# Fitting a nanobody to a charged face of a tRNA deaminase

A protein surface that mixes charged and greasy side chains poses an awkward chemical problem. A binder has to shield the nonpolar patches from water without stranding a charge or crowding a neighbor. The site here, on tRNA(adenine(34)) deaminase from Marinobacterium, was such a surface, built mostly from helices and loops.

Target sequence: MDISDTLAAELRSQFEGLEPDLRFRDEAQAMHACELALQSLLAGTYGVGALVMDDRHRVWAESGNEVLSGRFDSAAHAEMRVFDQLEARENKPPSQTLSLLVTLEPCPMCLSRALYAGIGEIIYLVEDGEGGMAHLRDHLPPALRELAQLCRFRRADVSAPLRELARQLSRAGLQAHREELMHQRAS

Starting nanobody: QVQLQESGGGLVQAGGSLRLSCAASGNISSDGVYGWYRQAPGKEREFVASINSGGRTRYADSVKGRFTISRDNAKNTVYLQMNSLKPEDTAVYYCAVLQKDGGDEILIKVYWGQGTQVTVSS

Structure prediction before any mutation:
């Protein structure tokens, strides 16, 4: 058992003991996204979860990260997998009426995908100063900046314990995951 | 796996009372956390009240002192007693439950009812 397996078990225990506080607007759906993040972490990949929901909070697509949970797949970010699922459906609502809820601020790849998909709102639990692109969207190329102006961005309205859990899930095992990514570069 | 059925909505004069019920059926977990939400035309869905498995309740500031949530675990039913109703309480009221689904894995899901209309006239 390596150190990231032990940390994942501890985060599972914290998640199981967490009492959701439904006074926070996004708490219920964020619990769902964090569970997806936890499952990804337990599967040996990044602890990030995502879902797409409508204005009645019906979930139309959901996934965790799968970059490292099988054969390496650099595209298998949670958001990317969610949009793949969404775009395979024949009877989805108009994309502009849908919200992406993700545990960690989307990276440049995933933000760009969300903007091209026409999603109406992007909601994230935890800011990512190192890899996130939402807080830097004014620096996108002009065409993507125009798309970003059609999209609403906000931090999820969740309890502090749930936000902290999402933060820990997203940071768990980053050194080991970075080492695996460096291995992929040498392959 | 979980179905929620709201009832008890209707038309009421300001100052009046209504009692909403939410009956849960299917694979009900004893650990479920129930909530009532409401959505007025052109507004976003907002939290009204919640009750956990141990009976701890929470309320939106706008309804404190007027609304009471309760649950009957034997019947898998949650209630919202709404007193001193105001026109601003007019909305579709939704019941939701956040619970673990059955099986060997951690899988927390949110289930929603279809809603019941409450209309408070002046």
């Amino acid at each position: 058992m390596d150190i990231s397996d032990t940390l994942a078990a501890e985060l599972r225990s914290q998640f199981e003991g967490l009492e959701p506080d439904l006074r926070f607007r996004d708490e219920a759906q964020a619990m769902h996204a964090c569970e997806l993040a936890l499952q990804s972490l337990l599967a040996g990949t990044y602890g990030v979860g995502a879902l797409v929901m409508d204005d009645r909070h019906r979930v139309w697509a959901e996934s965790g990260n799968e970059v490292l949970s099988g054969r390496f797949d650099s595209a298998a970010h949670a958001e990317m997998r969610v949009f793949d699922q969404l775009e395979a459906r024949e009877n989805k609502p108009p994309s502009q009426t849908l919200s992406l809820l993700v545990t960690l601020e989307p990276c440049p790849m995933c933000l760009s995908r969300a903007l091209y998909a026409g999603i109406g709102e992007i909601i994230y639990l935890v800011e990512d100063g190192e890899g996130g692109m939402a807080h830097l969207r004014d620096h996108l190329p002009p065409a993507l900046r125009e798309l970003a102006q059609l999209c609403r961005f906000r931090r999820a309205d969740v309890s502090a314990p749930l936000r902290e859990l999402a933060r820990q899930l997203s940071r768990a095992g980053l050194q080991a995951h970075r080492e695996e990514l460096m291995h992929q570069r040498a392959s | 796996q979980v179905q929620l059925q709201e009832s008890g909505g209707g038309l009421v004069q300001a100052g009046g009372s209504l009692r909403l019920s939410c009956a849960a059926s299917g694979n009900i977990s004893s650990d479920g956390v129930y909530g009532w939400y409401r959505q007025a035309p052109g507004k976003e869905r907002e939290f009204v009240a919640s009750i956990n498995s141990g009976g701890r309740t929470r309320y939106a500031d706008s309804v404190k002192g007027r609304f009471t949530i309760s649950r009957d675990n034997a019947k898998n039913t949650v209630y919202l007693q709404m007193n001193s109703l105001k026109p601003e309480d007019t909305a579709v009221y939704y019941c939701a439950v956040l619970q673990k689904d059955g099986g060997d894995e951690i899988l927390i899901k949110v289930y929603w009812g279809q809603g019941t209309q409450v209309t408070v006239s002046s």

Residues are numbered sequentially along each chain, without an antibody numbering scheme. All structures and outcomes were computed, and none was confirmed by experiment. Each variant was made from, and compared with, the best design so far, called the template.

At the start, the nanobody's V33, F47 and S50 gathered around L22 in a target loop, while its CDR3 lay against the target's helices.

## The target loop and its neighboring helices

Predicted affinity fell sharply with R56H/L107G. In the template, R56 in CDR2 formed a salt bridge with target E19, and the backbone of L107 in CDR3 hydrogen-bonded to target E35. Histidine is shorter and mostly neutral, and glycine loosens a backbone, so either could have mattered. The variant had no reliable docking position to inspect.

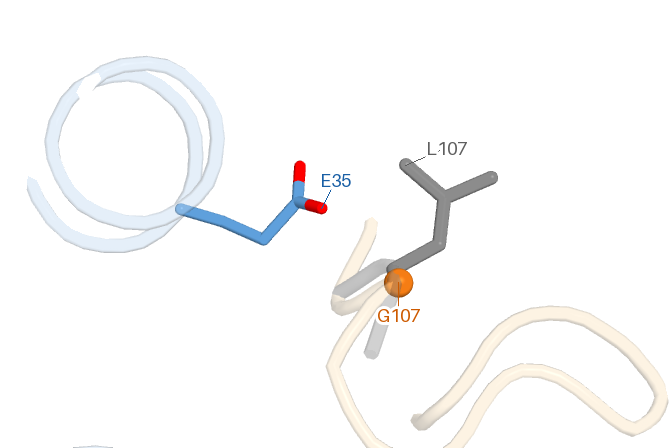
L107G beside target E35, with the old side chain in gray, the new one in orange and target residues in blue. The close-ups each come from a single predicted structure, whose polar contacts are dashed; the text follows the consensus of the predictions, so the two can differ.

G35L, in CDR1, made predicted binding much weaker. The glycine had only grazed target L22, and with leucine the model could not place the nanobody convincingly. A full side chain probably had no room there.

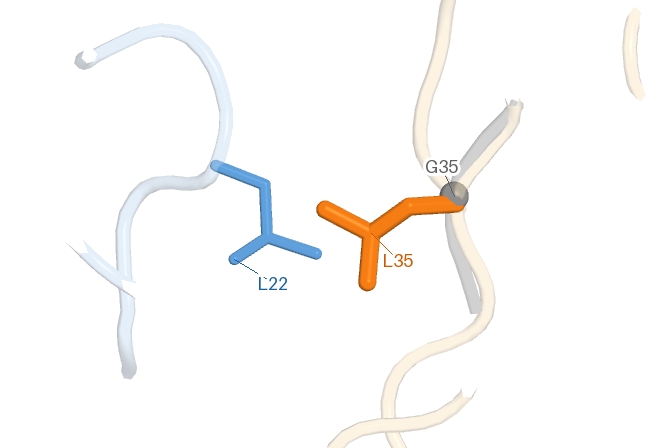
G35L near target L22, with the variant laid onto the template's pose.

N52G/L107P left predicted binding essentially unchanged. In CDR2, glycine gave up the asparagine's hydrogen bond to target E19. Proline, which has no backbone NH, lost the bond to target E35 and rested against target L36 instead. Either those bonds contributed little or the new packing compensated. The template stayed as it was.

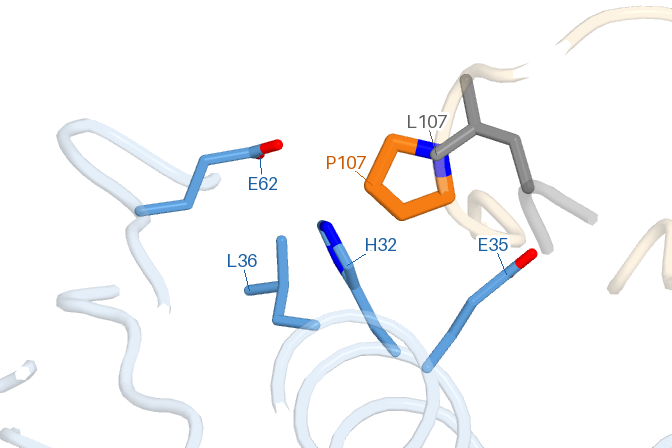
L107P with target H32, E35, L36 and E62.

S50L/V110I came out far behind in the prediction. S50 in CDR2 had sat against target L22, and V110 in CDR3 against target A28. Both replacements added bulk at existing contacts, which suggests crowding, but no dependable complex emerged to show where.

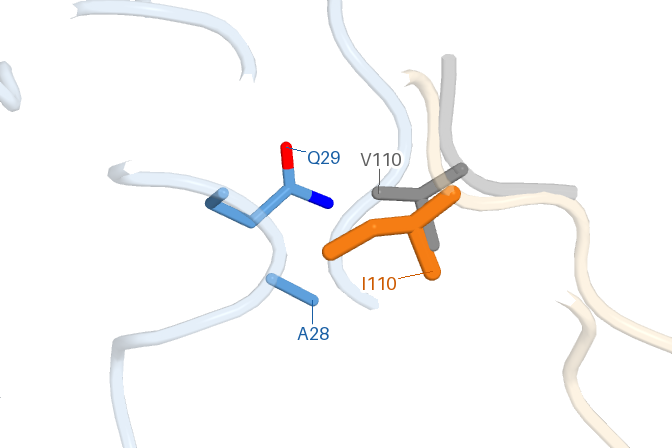
V110I near target A28 and Q29, with the variant overlaid on the template's pose.

With V110T, predicted affinity rose. Threonine keeps valine's shape but swaps a methyl for a hydroxyl, and it only brushed target A28 and Q29 where valine had packed against A28. Nearby, the binder's I108 gained packing against target E35, although its R45 drew close to the like-charged target R56. A more polar residue may suit this spot, but the contacts did not clearly explain the gain. This variant became the template.

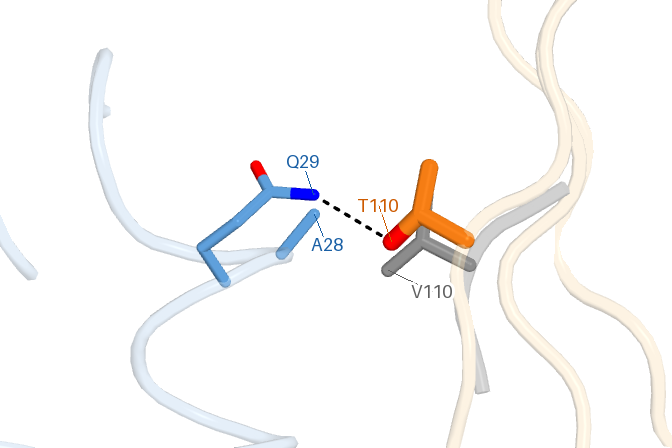
V110T beside target A28 and Q29.

Predicted binding was stronger with R58Y/L98V. R58 in CDR2 had formed a salt bridge with target D21 while sitting near the positive target R23. Tyrosine kept the packing against R23 and shed both the bridge and the repulsion. In CDR3, the shorter V98 still met target P20 and A28, and traded target M31 for L22. Elsewhere, the binder's V33 and I106 gained packing against target E19 and E16 respectively, while its L107 and I108 stopped packing against E35. Charge relief, a better fit or both may have helped, and both replacements were carried forward.

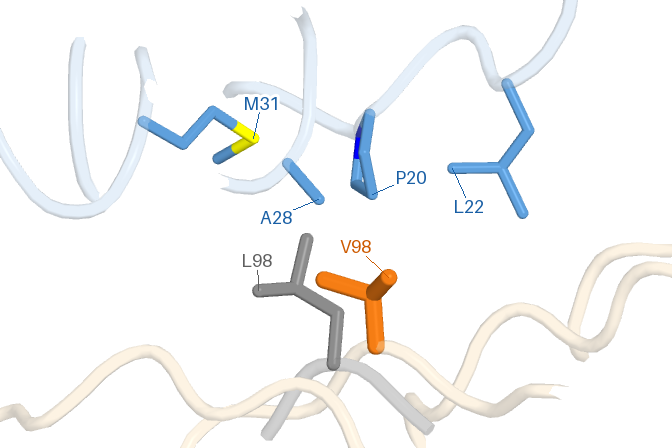
L98V among target P20, L22, A28 and M31.

S50D/R56K greatly reduced predicted binding, and the model settled on no convincing arrangement. The binder's R56 had no lasting contact in this template, whereas S50 touched target L22. Aspartate would put a negative charge against that leucine and near the acidic target E19 and D21, making it the likelier cause.

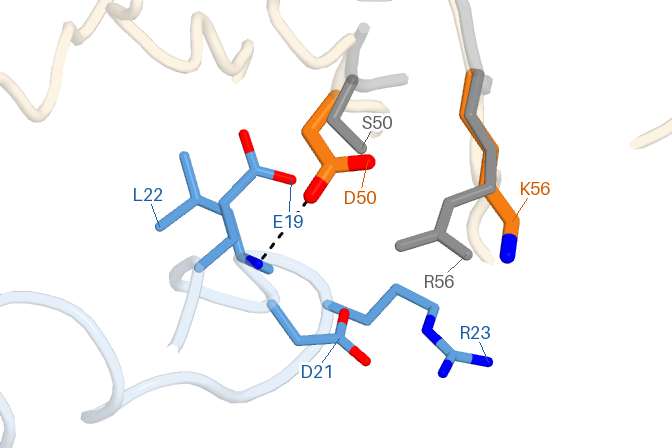
S50D/R56K with target E19, D21, L22 and R23.

## The helical face and the nearby CDR1

For I106V/I108T, predicted affinity held about level. The binder's I106 had packed against target F15, E16 and E35, but valine only skimmed E35 and Q39. T108 lost isoleucine's contacts with target F15 and M31, kept the backbone bond to E35, and added hydrogen bonds to E35 and H32. The binder's L107 also regained packing against E35. Polar contacts seem to have offset the lost nonpolar ones, and neither replacement was kept.

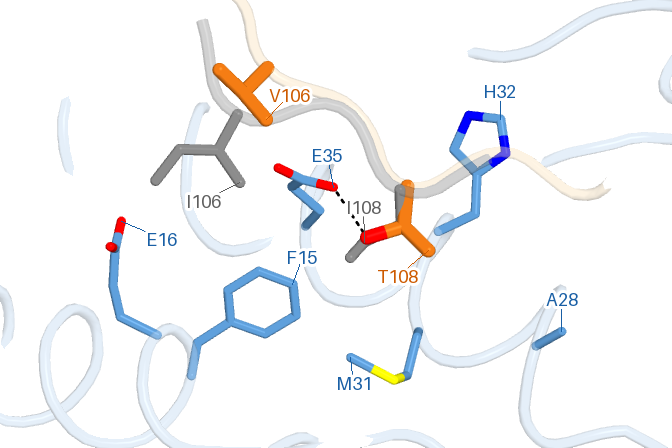
I106V/I108T with target F15, E16, A28, M31, H32 and E35.

V33Y put the design far behind in the prediction. This CDR1 valine had nestled against target E19, P20 and L22. The tyrosine variant could not be docked with confidence, plausibly because its ring was too large for that space.

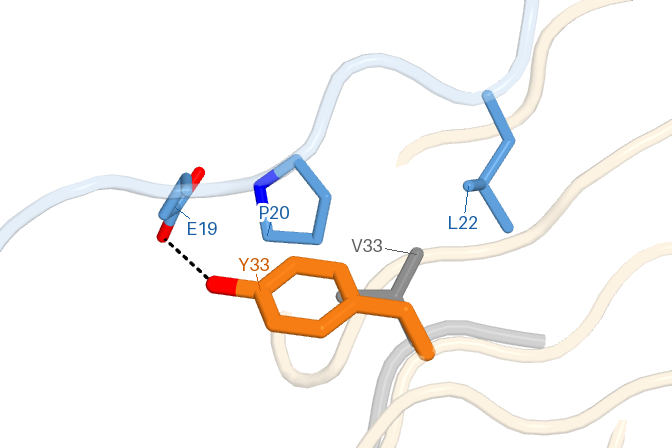
V33Y beside target E19, P20 and L22.

Predicted binding was improved by E105R/K109R. Neither CDR3 position had held a steady contact, and R105 still did not. R109, however, formed salt bridges with target E35 and E62 and a hydrogen bond to target H32. Arginine's broad guanidinium can engage several partners more readily than lysine's amine. The binder's I106 traded target E35 for R12, and its L107 lost the backbone bond to E35. R109 offered the visible explanation, but the charge reversal at 105 could also have helped on this acidic face. The pair entered the template.

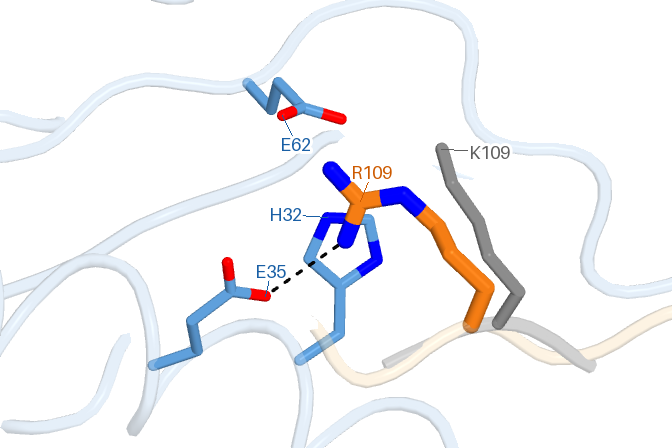
K109R with target H32, E35 and E62.

Predicted affinity fell with Y34Q/I106L. Position 34 in CDR1 only grazed target L22 with either residue, and L106 kept the packing against target R12, F15 and E16 while adding L38. The binder's Y37 and S53 gained hydrogen bonds to the target loop, and its V98 lost target A28. These contacts did not account for the decline, though the tyrosine may have supported the binder's own fold.

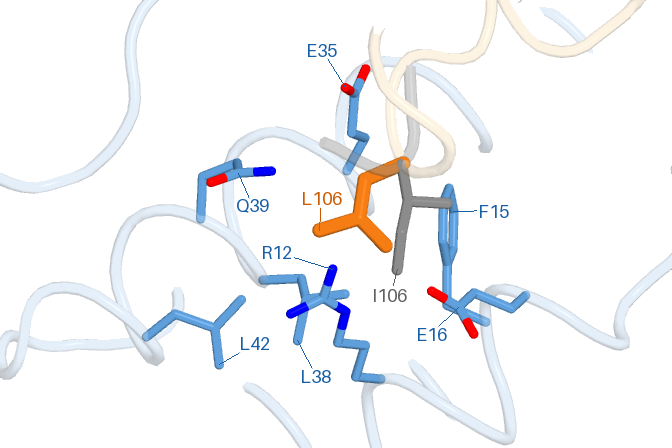
I106L among target R12, F15, E16, E35, L38, Q39 and L42.

## Polar contacts along CDR2 and CDR3

K100I/L107T gave weaker predicted binding. K100 in CDR3 had hydrogen-bonded to the backbone of target E16, and isoleucine found no steady partner. T107 only brushed target E35, where leucine had packed. The binder's R105 gained contact with target Q39, evidently without making up the difference.

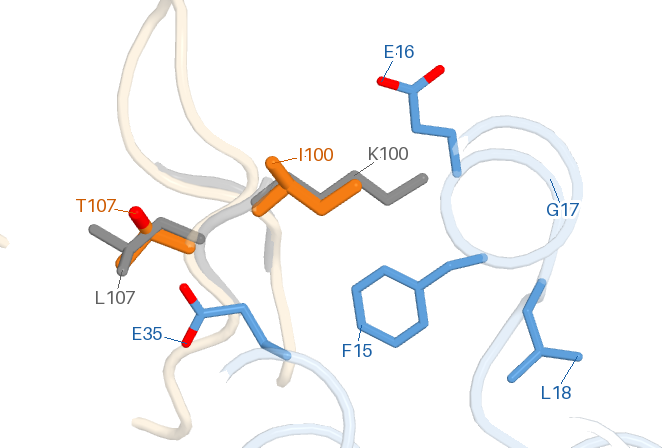
K100I/L107T with target F15, E16, G17, L18 and E35.

S53G made no real difference to predicted binding. Neither residue at this CDR2 position held on to the target. The binder's R56 regained its salt bridge with target E19, and its I108 packed against target E35, without any net benefit. The template was retained.

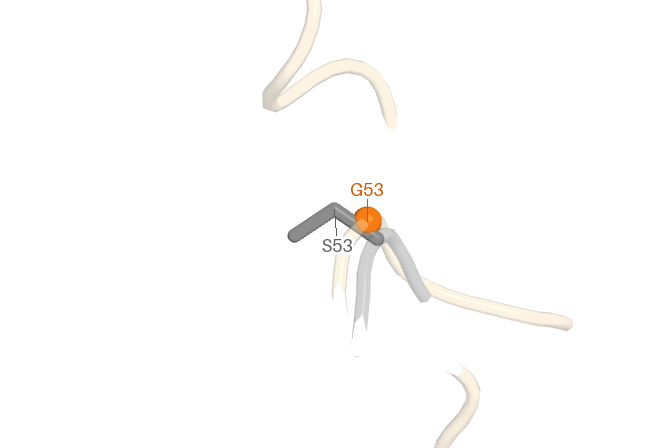
S53G, with no target residue close enough to be drawn.

D104P came out behind in the prediction. The backbone hydrogen bond from this CDR3 position to target R12 survived, but the binder's I106 lost its packing against R12, while its R105 picked up target Q39. Proline may have bent the loop unfavorably, and it also removed a negative charge near the target's arginine.

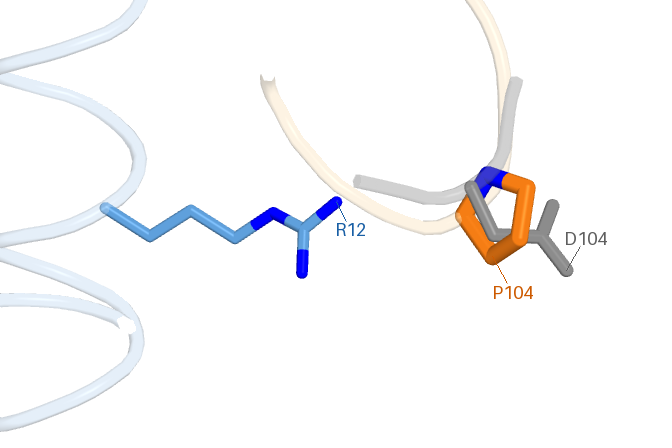
D104P beside target R12.

On its own, K100I reduced predicted binding. Isoleucine made only glancing contact with target L18, P20 and M31, and could not replace lysine's hydrogen bond to the backbone of target E16. That carbonyl lies near the end of a helix, where a positive group is often welcome. This replacement could therefore explain at least part of the K100I/L107T result.

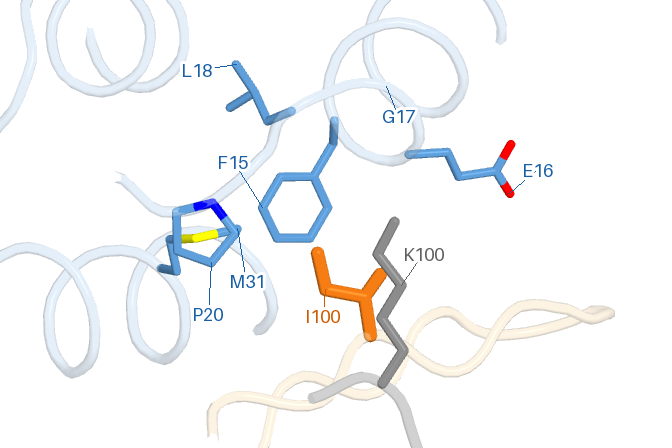
K100I with target F15, E16, G17, L18, P20 and M31.

Predicted binding was about the same with R56K alone. Neither arginine nor lysine made a lasting contact from this CDR2 position. That pointed to S50D as the main problem in the earlier pair, although the template had changed in between.

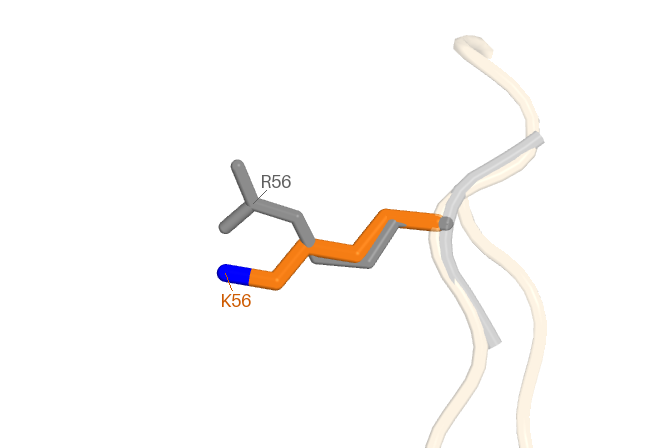
R56K, with no target residue near enough to be shown.

## The whole interface

The best design carried R58Y, L98V, E105R, K109R and V110T. It came out far ahead of the starting nanobody in the prediction, with a confidently modelled interface.

Final nanobody: QVQLQESGGGLVQAGGSLRLSCAASGNISSDGVYGWYRQAPGKEREFVASINSGGRTYYADSVKGRFTISRDNAKNTVYLQMNSLKPEDTAVYYCAVVQKDGGDRILIRTYWGQGTQVTVSS

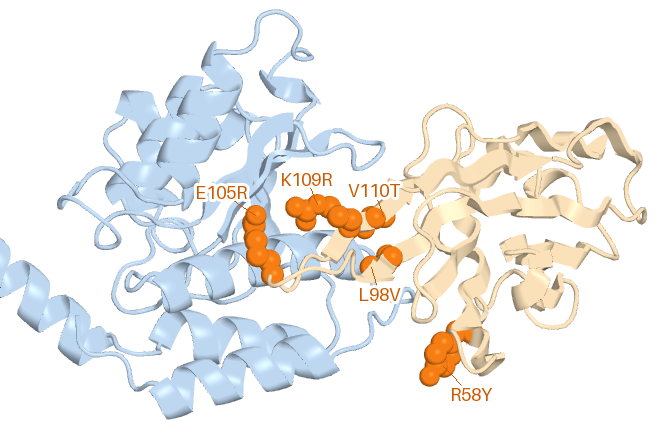
The final complex, with the target in pale blue, the binder in pale orange and the side chains that differ from the start as orange spheres.

Around target P20 and L22, the predictions favored compact binder residues: V33, G35, S50 and V98. The binder's F47 and Y58 supplied aromatic packing against target R23. In the framework, E44 paired with target R25 and W112 rested on target H57.

Along the helices, the favored design covered target F15 with I106 and I108, though smaller residues were tolerated when new hydrogen bonds came with them. It placed threonine at 110 beside target A28, lysine at 100 by the backbone of target E16, and arginine at 109 between target E35 and E62.

The predictions argued against bulk at binder positions 33 and 35, isoleucine at 100 and proline at 104, and probably against bulk or negative charge at 50. On this target they favored small side chains against the loop and positive groups that could reach its carboxylates and backbone carbonyls.